Biochemist: The target is a bacterial TNase-like domain-containing protein: MARKETVKKIVDGDTIETSVRKRPIRIEGIDTPEKGKPGYSEAKQALGKLLKGEKVTVTPVATDQYGRTVAKVKLGNALVNNLMKKHQKK

The starting design is an antibody Fv: VH: QVQLVQSGAEMKKPGSSVKVSCKASGGSVYKDPSDWVRQAPGQGLEWMGGISLMLDIIKYAEKFQGRLTITADRATNTAYMELSSLRFEDTAIYYCARQLGKVVNGRLGFYWGQGTLVTVSS VL: DIVMTQSPLSLPVTPGEPASISCRSNQSLVNSDGFILLNWYLQRPGQSPQVLIYFASRRMPGVPDRFSGSGSGTDFTLKISRVEAEDVGVYYCMQLTQFPLTFGPGTKVDIK

The predicted pose of the binder on its target:
């Protein structure tokens, strides 16, 4: 079920926290460098410029036993993973 | 294409400990939870415990509480389990499993290691 | 703990015929987002388990469409529309709604 959620925190380039849920959302379709790896700060900063404080449309597509959500995330009509393509790990 | 490679088979005496490693060729032990499952000869699958480093969560099945320690090392992308005070009934194949939240093109990935036979005998 | 049961425990089959495996839990496996946290695994002889079905009814990529999962709440079914020789092995259901994670006892599917 898709819903609008306000982005509260950028955890890294593919993971956010929102106003609606306690556990982070992992954005479906991207896999960016984690903390301590090259490209982490750039990816996190890029996602922050796109999403910090914004209302995004979240469509959950998966969850795990630890309560994390994997979701499609849209800013307006744009899938965020498409906007973050250049920050993907190789 | 993610592979989980576990350490080799072990022969152990009762009362000793065993440490099994599970190294992944991709994904991240930090972002992706790791679970441990065992299978005694001729028996079904039994979940032992799991870890999520990102969420700082470690869970153990009650029967292993106090004997099982699960850890992970980000530098080597490796998860570990250590089972102490081994008994004959701990003879089993021990599997690691990792669920990746994303794989290429955003599909979920479920991966299992090849298994590690631990034999406990006197 | 959530107790998982399966029936039958042993299922001899003839190739080309359908097969059906039941799995039951003593508590609902539906989470607050409406996901049904039940997986089906196949363990072929001498191999590690592999996920066939997640969220009760979704096939993993590469799993043939002769496999289907259904069910809700506490009762679940795995069906194979036409059994092939490669389908022999032990099928497990597993709940992921709460710790400890628990498996059913397994259903051994074998050729008659």
């Amino acid at each position: 079920m898709a819903r609008k959620e306000t982005v509260k925190k950028i955890v890294d380039g593919d993971t956010i926290e929102t106003s609606v849920r306690k556990r982070p959302i992992r954005i479906e379709g991207i896999d960016t460098p984690e903390k301590g790896k090259p490209g982490y700060s750039e990816a996190k900063q890029a996602l922050g410029k796109l999403l910090k404080g914004e209302k995004v449309t979240v469509t959950p597509v998966a969850t795990d036993q630890y309560g994390r959500t994997v979701a499609k995330v849209k800013l307006g009509n744009a899938l965020v993973n498409n906007l973050m393509k250049k920050h993907q790990k190789k | 294409q993610v592979q989980l490679v576990q350490s080799g088979a072990e022969m152990k005496k009762p009362g000793s400990s065993v440490k099994v490693s599970c190294k992944a060729s991709g994904g991240s032990v930090y972002k992706d939870p790791s679970d441990w499952v065992r299978q005694a000869p001729g028996q079904g699958l039994e979940w032992m415990g799991g870890i999520s480093l990102m969420l700082d969560i470690i869970k153990y099945a009650e029967k292993f509480q106090g004997r099982l320690t699960i850890t992970a090392d980000r530098a080597t992308n490796t998860a570990y389990m250590e089972l102490s005070s081994l008994r004959f009934e701990d003879t089993a194949i021990y599997y690691c499993a990792r669920q990746l939240g994303k794989v290429v093109n955003g599909r979920l990935g479920f991966y299992w290691g090849q298994g590690t036979l631990v034999t406990v005998s006197s | 703990d959530i107790v998982m049961t399966q029936s039958p425990l042993s299922l001899p089959v003839t190739p080309g015929e359908p097969a059906s495996i039941s799995c039951r839990s003593n508590q609902s496996l539906v989470n607050s987002d409406g996901f049904i946290l039940l997986n089906w695994y196949l363990q072929r002889p001498g191999q590690s388990p592999q996920v066939l079905i997640y969220f009760a009814s979704r096939r993993m990529p590469g799993v043939p469409d002769r496999f289907s999962g259904s069910g809700s709440g506490t009762d679940f079914t795995l069906k194979i529309s036409r059994v092939e020789a490669e389908d022999v092995g032990v099928y497990y259901c597993m709940q992921l709604t709460q710790f400890p994670l628990t498996f059913g006892p397994g259903t051994k599917v074998d050729i008659k």

How does it sit?

Structural biologist: With each chain numbered sequentially, heavy-chain CDRs H1 and H2 surround target Y66, while light-chain CDR L3 meets target Q65. Light-chain F35 lies along target P60 to T63, and heavy-chain K31 reaches an acidic patch. These structures, and all changes in binding, are predictions rather than measurements.

Biochemist: What comes of heavy-chain S28G, Y30F, G50L and G101I?

Structural biologist: Heavy-chain S28 and Y30 contact target E34, while the glycines graze target Y66 and R26, respectively. The design ranks far worse. It has no reliable pose, so contacts cannot identify the mutation responsible.

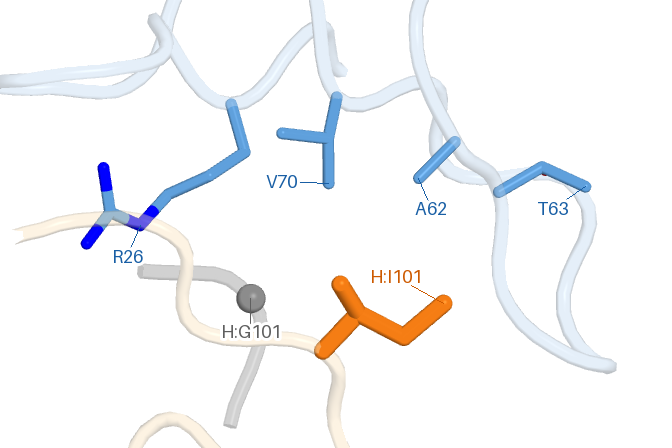
Heavy-chain G101I near target R26 and V70, with the old residue gray, the new orange and the target blue. These views use one predicted model apiece and draw its polar contacts as dashes; a bond that most other predictions lack is treated as absent in the text.

Biochemist: And heavy-chain G50W, I57Y and G106N with light-chain F55Q?

Structural biologist: Heavy-chain G50 and I57 border target Y66, heavy-chain G106 skims target E28 and G29, and light-chain F55 rests on target A62. Predicted affinity is much lower. The placement is uncertain, but larger rings may crowd target Y66.

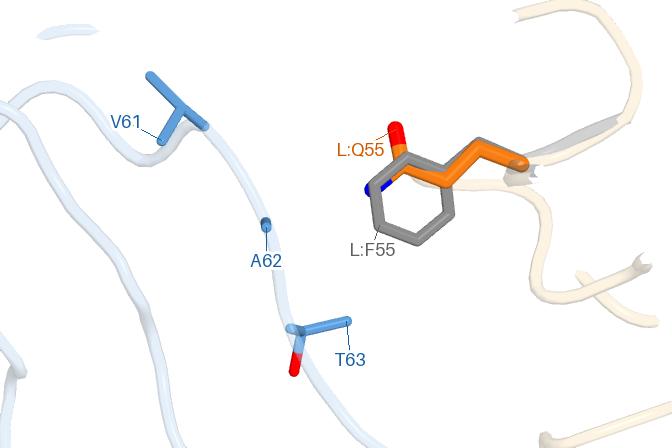
Light-chain F55Q, overlaid on the earlier pose, beside target V61, A62 and T63.

Biochemist: What about heavy-chain S52G, I57L and G101S?

Structural biologist: The first two positions lean on target Y66, and the third brushes target R26. This ranks about level, so the starting design remains the template. Heavy-chain L57 keeps its packing, and a hydrogen bond from heavy-chain S101 to target R26 may offset the contact lost with the old serine.

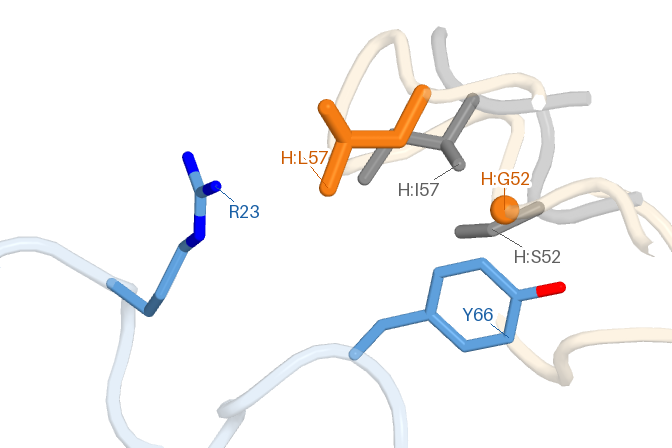
Heavy-chain I57L and S52G with target R23 and Y66.

Biochemist: How do heavy-chain S34V and G50V fare with light-chain N31I?

Structural biologist: The originals make only glancing contact, the heavy-chain pair with target Y66 and the asparagine with target T63. The calculation strongly disfavors the design and settles on no pose. Branched side chains may not fit beside target Y66.

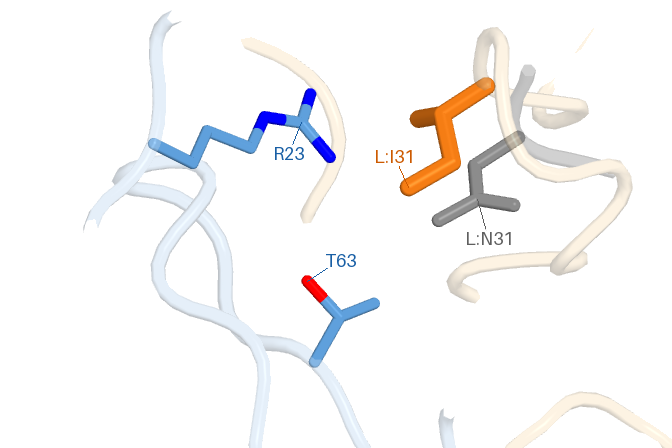
Light-chain N31I with target R23 and T63.

Biochemist: And heavy-chain G50Q with light-chain L96I and F99Y?

Structural biologist: Both light-chain residues touch target Q65, and the phenylalanine, like the glycine, adjoins target Y66. This ranks far worse, without a dependable pose. Every replacement of heavy-chain G50 shares that result, suggesting there is no room for a side chain, though none is tested alone.

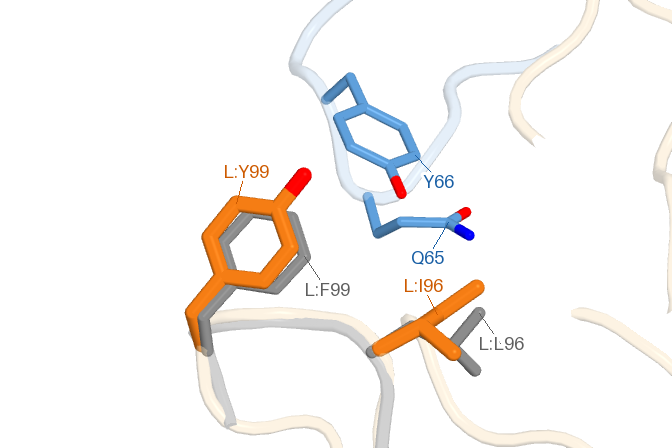
Light-chain F99Y and L96I, overlaid on the earlier pose, near target Q65 and Y66.

Biochemist: What happens with heavy-chain P33W and light-chain F35P?

Structural biologist: Heavy-chain P33 sits against target Y66, and light-chain F35 covers target P60 to T63. Predicted affinity is far lower. No trustworthy complex emerges; removing one proline and introducing another could reshape both loops.

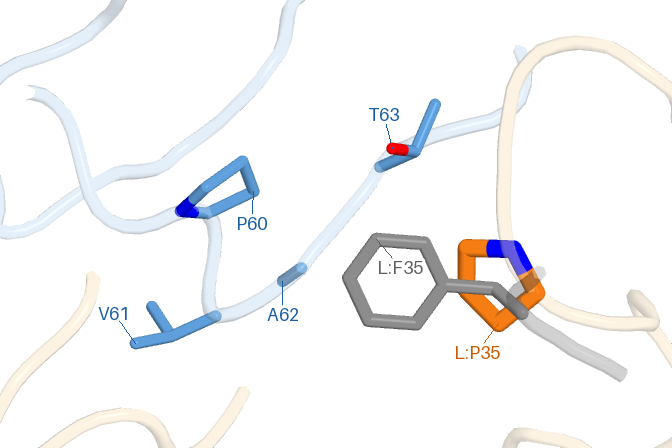
Light-chain F35P beside target P60 to T63.

Biochemist: Next, heavy-chain G106L and L108M with light-chain N31R and F55G?

Structural biologist: Heavy-chain L108 and light-chain F55 share target A62, while the glycine grazes target E28 and G29, and the asparagine target T63. The design ranks worse. Methionine keeps the contact and arginine packs against target T63, but heavy-chain L106 and light-chain G55 hold nothing steadily. Losing the ring may contribute.

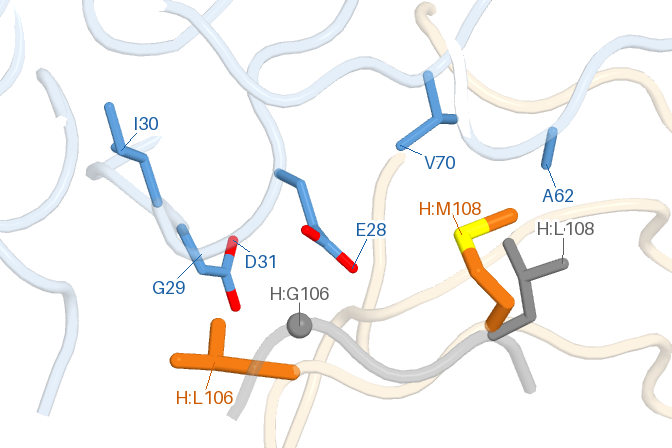
Heavy-chain G106L and L108M with target E28, G29 and A62.

Biochemist: What of heavy-chain K31Y and L108K with light-chain D33K and F55P?

Structural biologist: Heavy-chain K31 forms salt bridges with target D14 and D31, as light-chain D33 does with target R21. The other two touch target A62. The calculation disfavors this set. Tyrosine hydrogen-bonds to target D12, but those bridges disappear and proline makes no steady contact. The new lysines face target R26, R68 and R21, probably adding repulsion.

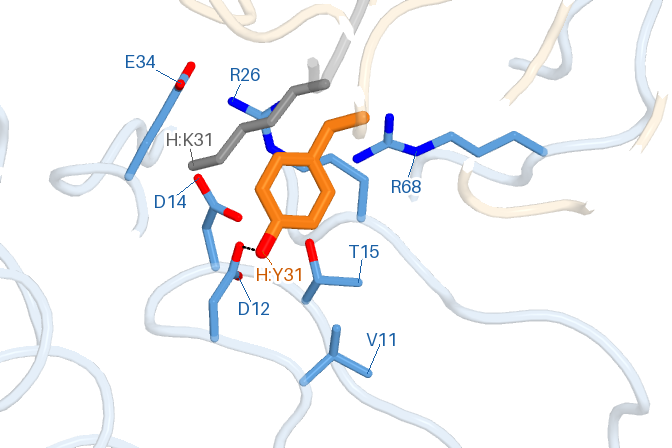
Heavy-chain K31Y among target D12, D14, R26 and R68.

Biochemist: And heavy-chain G27R, I51L and L55I with light-chain F35Y?

Structural biologist: In order, the originals graze target K89, bond through the backbone to target Y66, contact target P24, Y66 and R68, and cover target P60 to T63. Predicted affinity is much lower, although three mutations are conservative. With no credible pose, the cause stays unexplained.

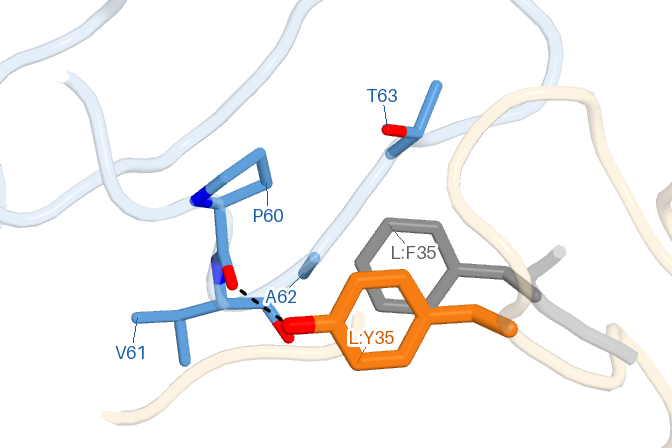
Light-chain F35Y alongside target P60 to T63.

Biochemist: How about heavy-chain M54F and G101I with light-chain L101Q?

Structural biologist: The methionine scarcely reaches target D12 and R68, the glycine skims target R26, and the leucine meets target Q65. This design ranks better and becomes the template. Heavy-chain F54 packs against target V11, T15 and R68, heavy-chain I101 against target D64 and R68, and light-chain Q101 hydrogen-bonds to target Q65. Fuller packing and paired amides plausibly help together.

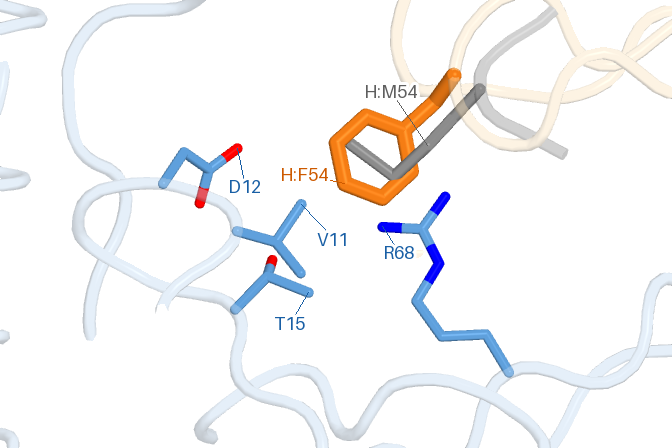
Heavy-chain M54F with target V11, D12, T15 and R68.

Biochemist: From there, light-chain L37S, R58I and F99Y?

Structural biologist: The leucine touches target T63, the arginine bonds to target V61's backbone, and the phenylalanine contacts target Q65 and Y66. Predicted affinity is lower. Tyrosine gains a hydrogen bond to target Q65's backbone, but the other two positions largely lose their contacts, which probably costs more.

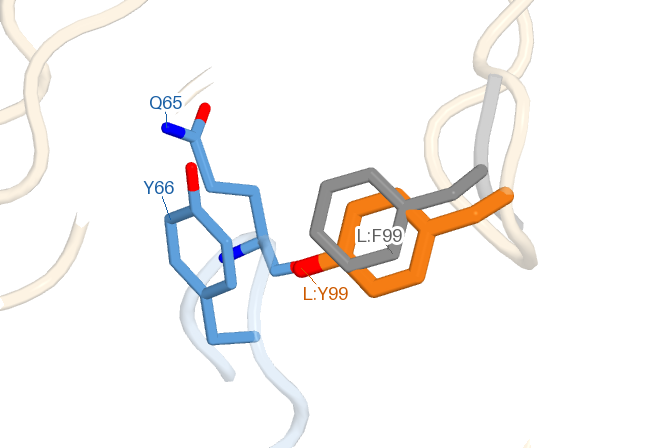
Light-chain F99Y beside target Q65 and Y66.

Biochemist: And heavy-chain I51V with light-chain N31R and F55L?

Structural biologist: In the template, the first two hydrogen-bond to target Y66 and T63, respectively, and the third rests on target A62. The ranking is essentially unchanged, so the template stays. All three contacts survive, and arginine adds a bond to target D64's backbone. Losses elsewhere, including heavy-chain F54 against target R68, may cancel the gains.

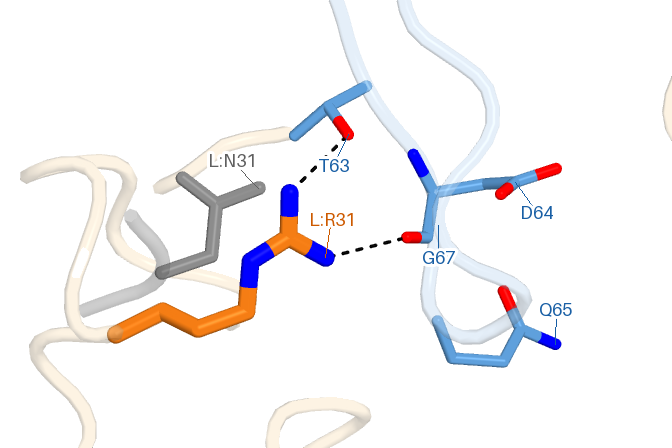
Light-chain N31R near target T63, D64 and Q65.

Biochemist: What do heavy-chain I51M and light-chain I36S do?

Structural biologist: Heavy-chain I51 bonds to target Y66 through its backbone, and light-chain I36 has no lasting target contact. The calculation favors the pair, making this the template. Neither position changes its contacts, so the gain has no direct explanation. Light-chain D33 switches from target R21 to R23 and bonds to target T63, perhaps reflecting a loop adjustment.

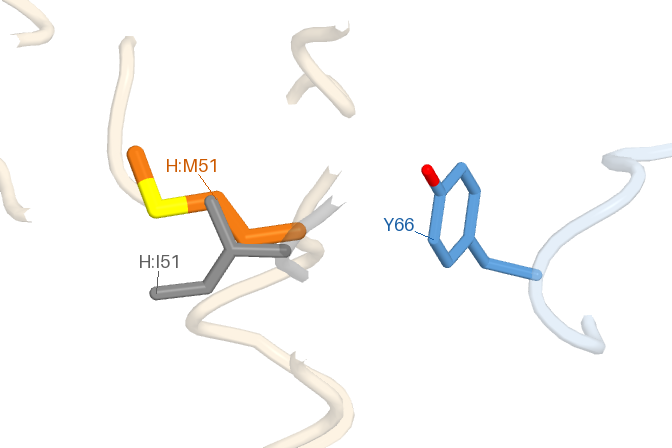
Heavy-chain I51M near target Y66.

Biochemist: Then heavy-chain K31N and light-chain F35N?

Structural biologist: Here the lysine pairs with target D12 and D14, and the phenylalanine still spans target P60 to T63. The design ranks far worse. Heavy-chain N31 keeps only a backbone hydrogen bond to target R68, and light-chain N35 hardly reaches target T63. A short, neutral amide apparently replaces neither charge nor ring, though their shares are unknown.

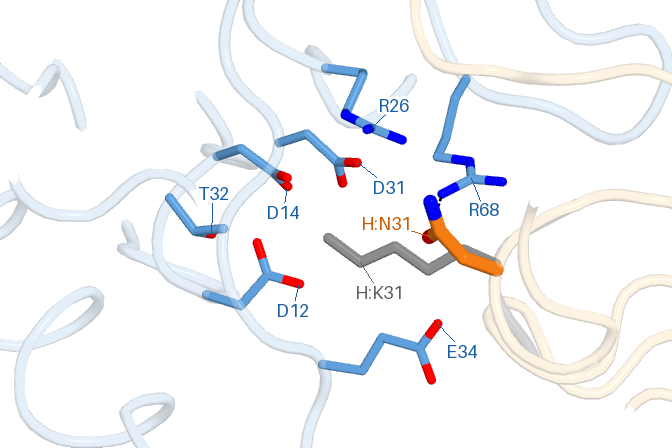
Heavy-chain K31N among target D12, D14, E34 and R68.

Biochemist: What about heavy-chain M51I and L100E with light-chain F55L and L96F?

Structural biologist: Heavy-chain M51 makes the backbone bond to target Y66, and heavy-chain L100 has no steady target partner. Light-chain F55 touches target A62 and T63, and light-chain L96 target Q65. Predicted affinity is higher, and these mutations are kept. The restored isoleucine retains the bond, glutamate stays out of contact, and light-chain L55 still meets target A62. Light-chain F96 and heavy-chain Q99 now both engage target D64 and Q65, a plausible source of the gain.

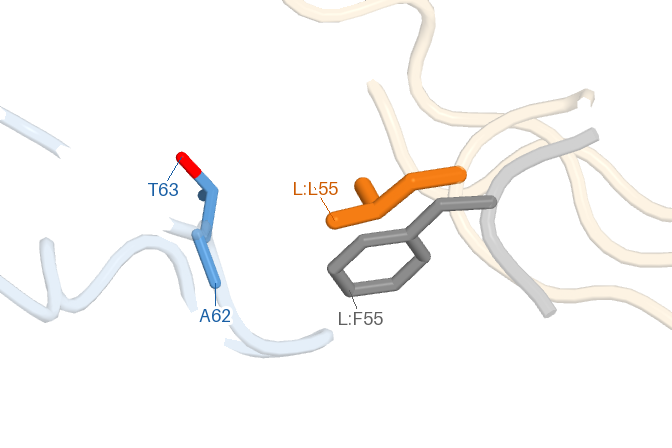
Light-chain F55L beside target A62 and T63.

Biochemist: Which design ranks best overall?

Structural biologist: That one, with a confidently modelled interface and far higher predicted affinity than the start. It carries heavy-chain M54F, L100E and G101I, plus light-chain I36S, F55L, L96F and L101Q.

Its sequence is: VH: QVQLVQSGAEMKKPGSSVKVSCKASGGSVYKDPSDWVRQAPGQGLEWMGGISLFLDIIKYAEKFQGRLTITADRATNTAYMELSSLRFEDTAIYYCARQEIKVVNGRLGFYWGQGTLVTVSS VL: DIVMTQSPLSLPVTPGEPASISCRSNQSLVNSDGFSLLNWYLQRPGQSPQVLIYLASRRMPGVPDRFSGSGSGTDFTLKISRVEAEDVGVYYCMQFTQFPQTFGPGTKVDIK

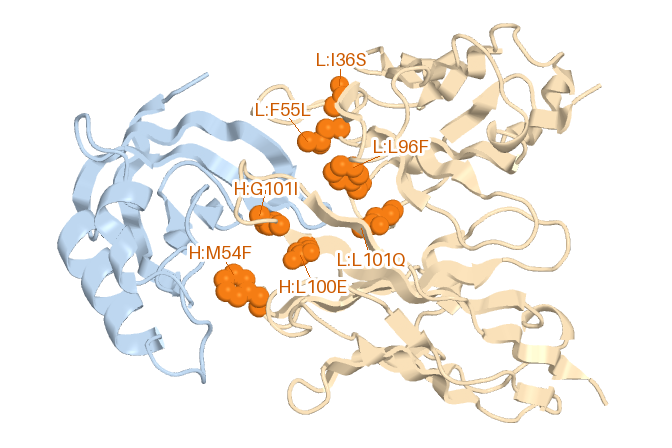
The final complex, with the target pale blue, the binder pale orange and side chains differing from the start as orange spheres.

Biochemist: So what does this target want from a binder?

Structural biologist: The predictions favor a close fit around target Q65 and Y66. Heavy-chain P33, S52 and I57 and light-chain F99 enclose the tyrosine, while the glutamine gets a ring from light-chain F96 and an amide from light-chain Q101. Around that center, they favor positive charge at heavy-chain 31, substantial hydrophobic residues at heavy-chain 54 and 101, phenylalanine at light-chain 35, and leucine or phenylalanine at light-chain 55.

They disfavor designs that enlarge heavy-chain G50, point lysines at target arginines, or strip contacts from target P60 to T63. Because the mutations come in groups, each preference remains an inference.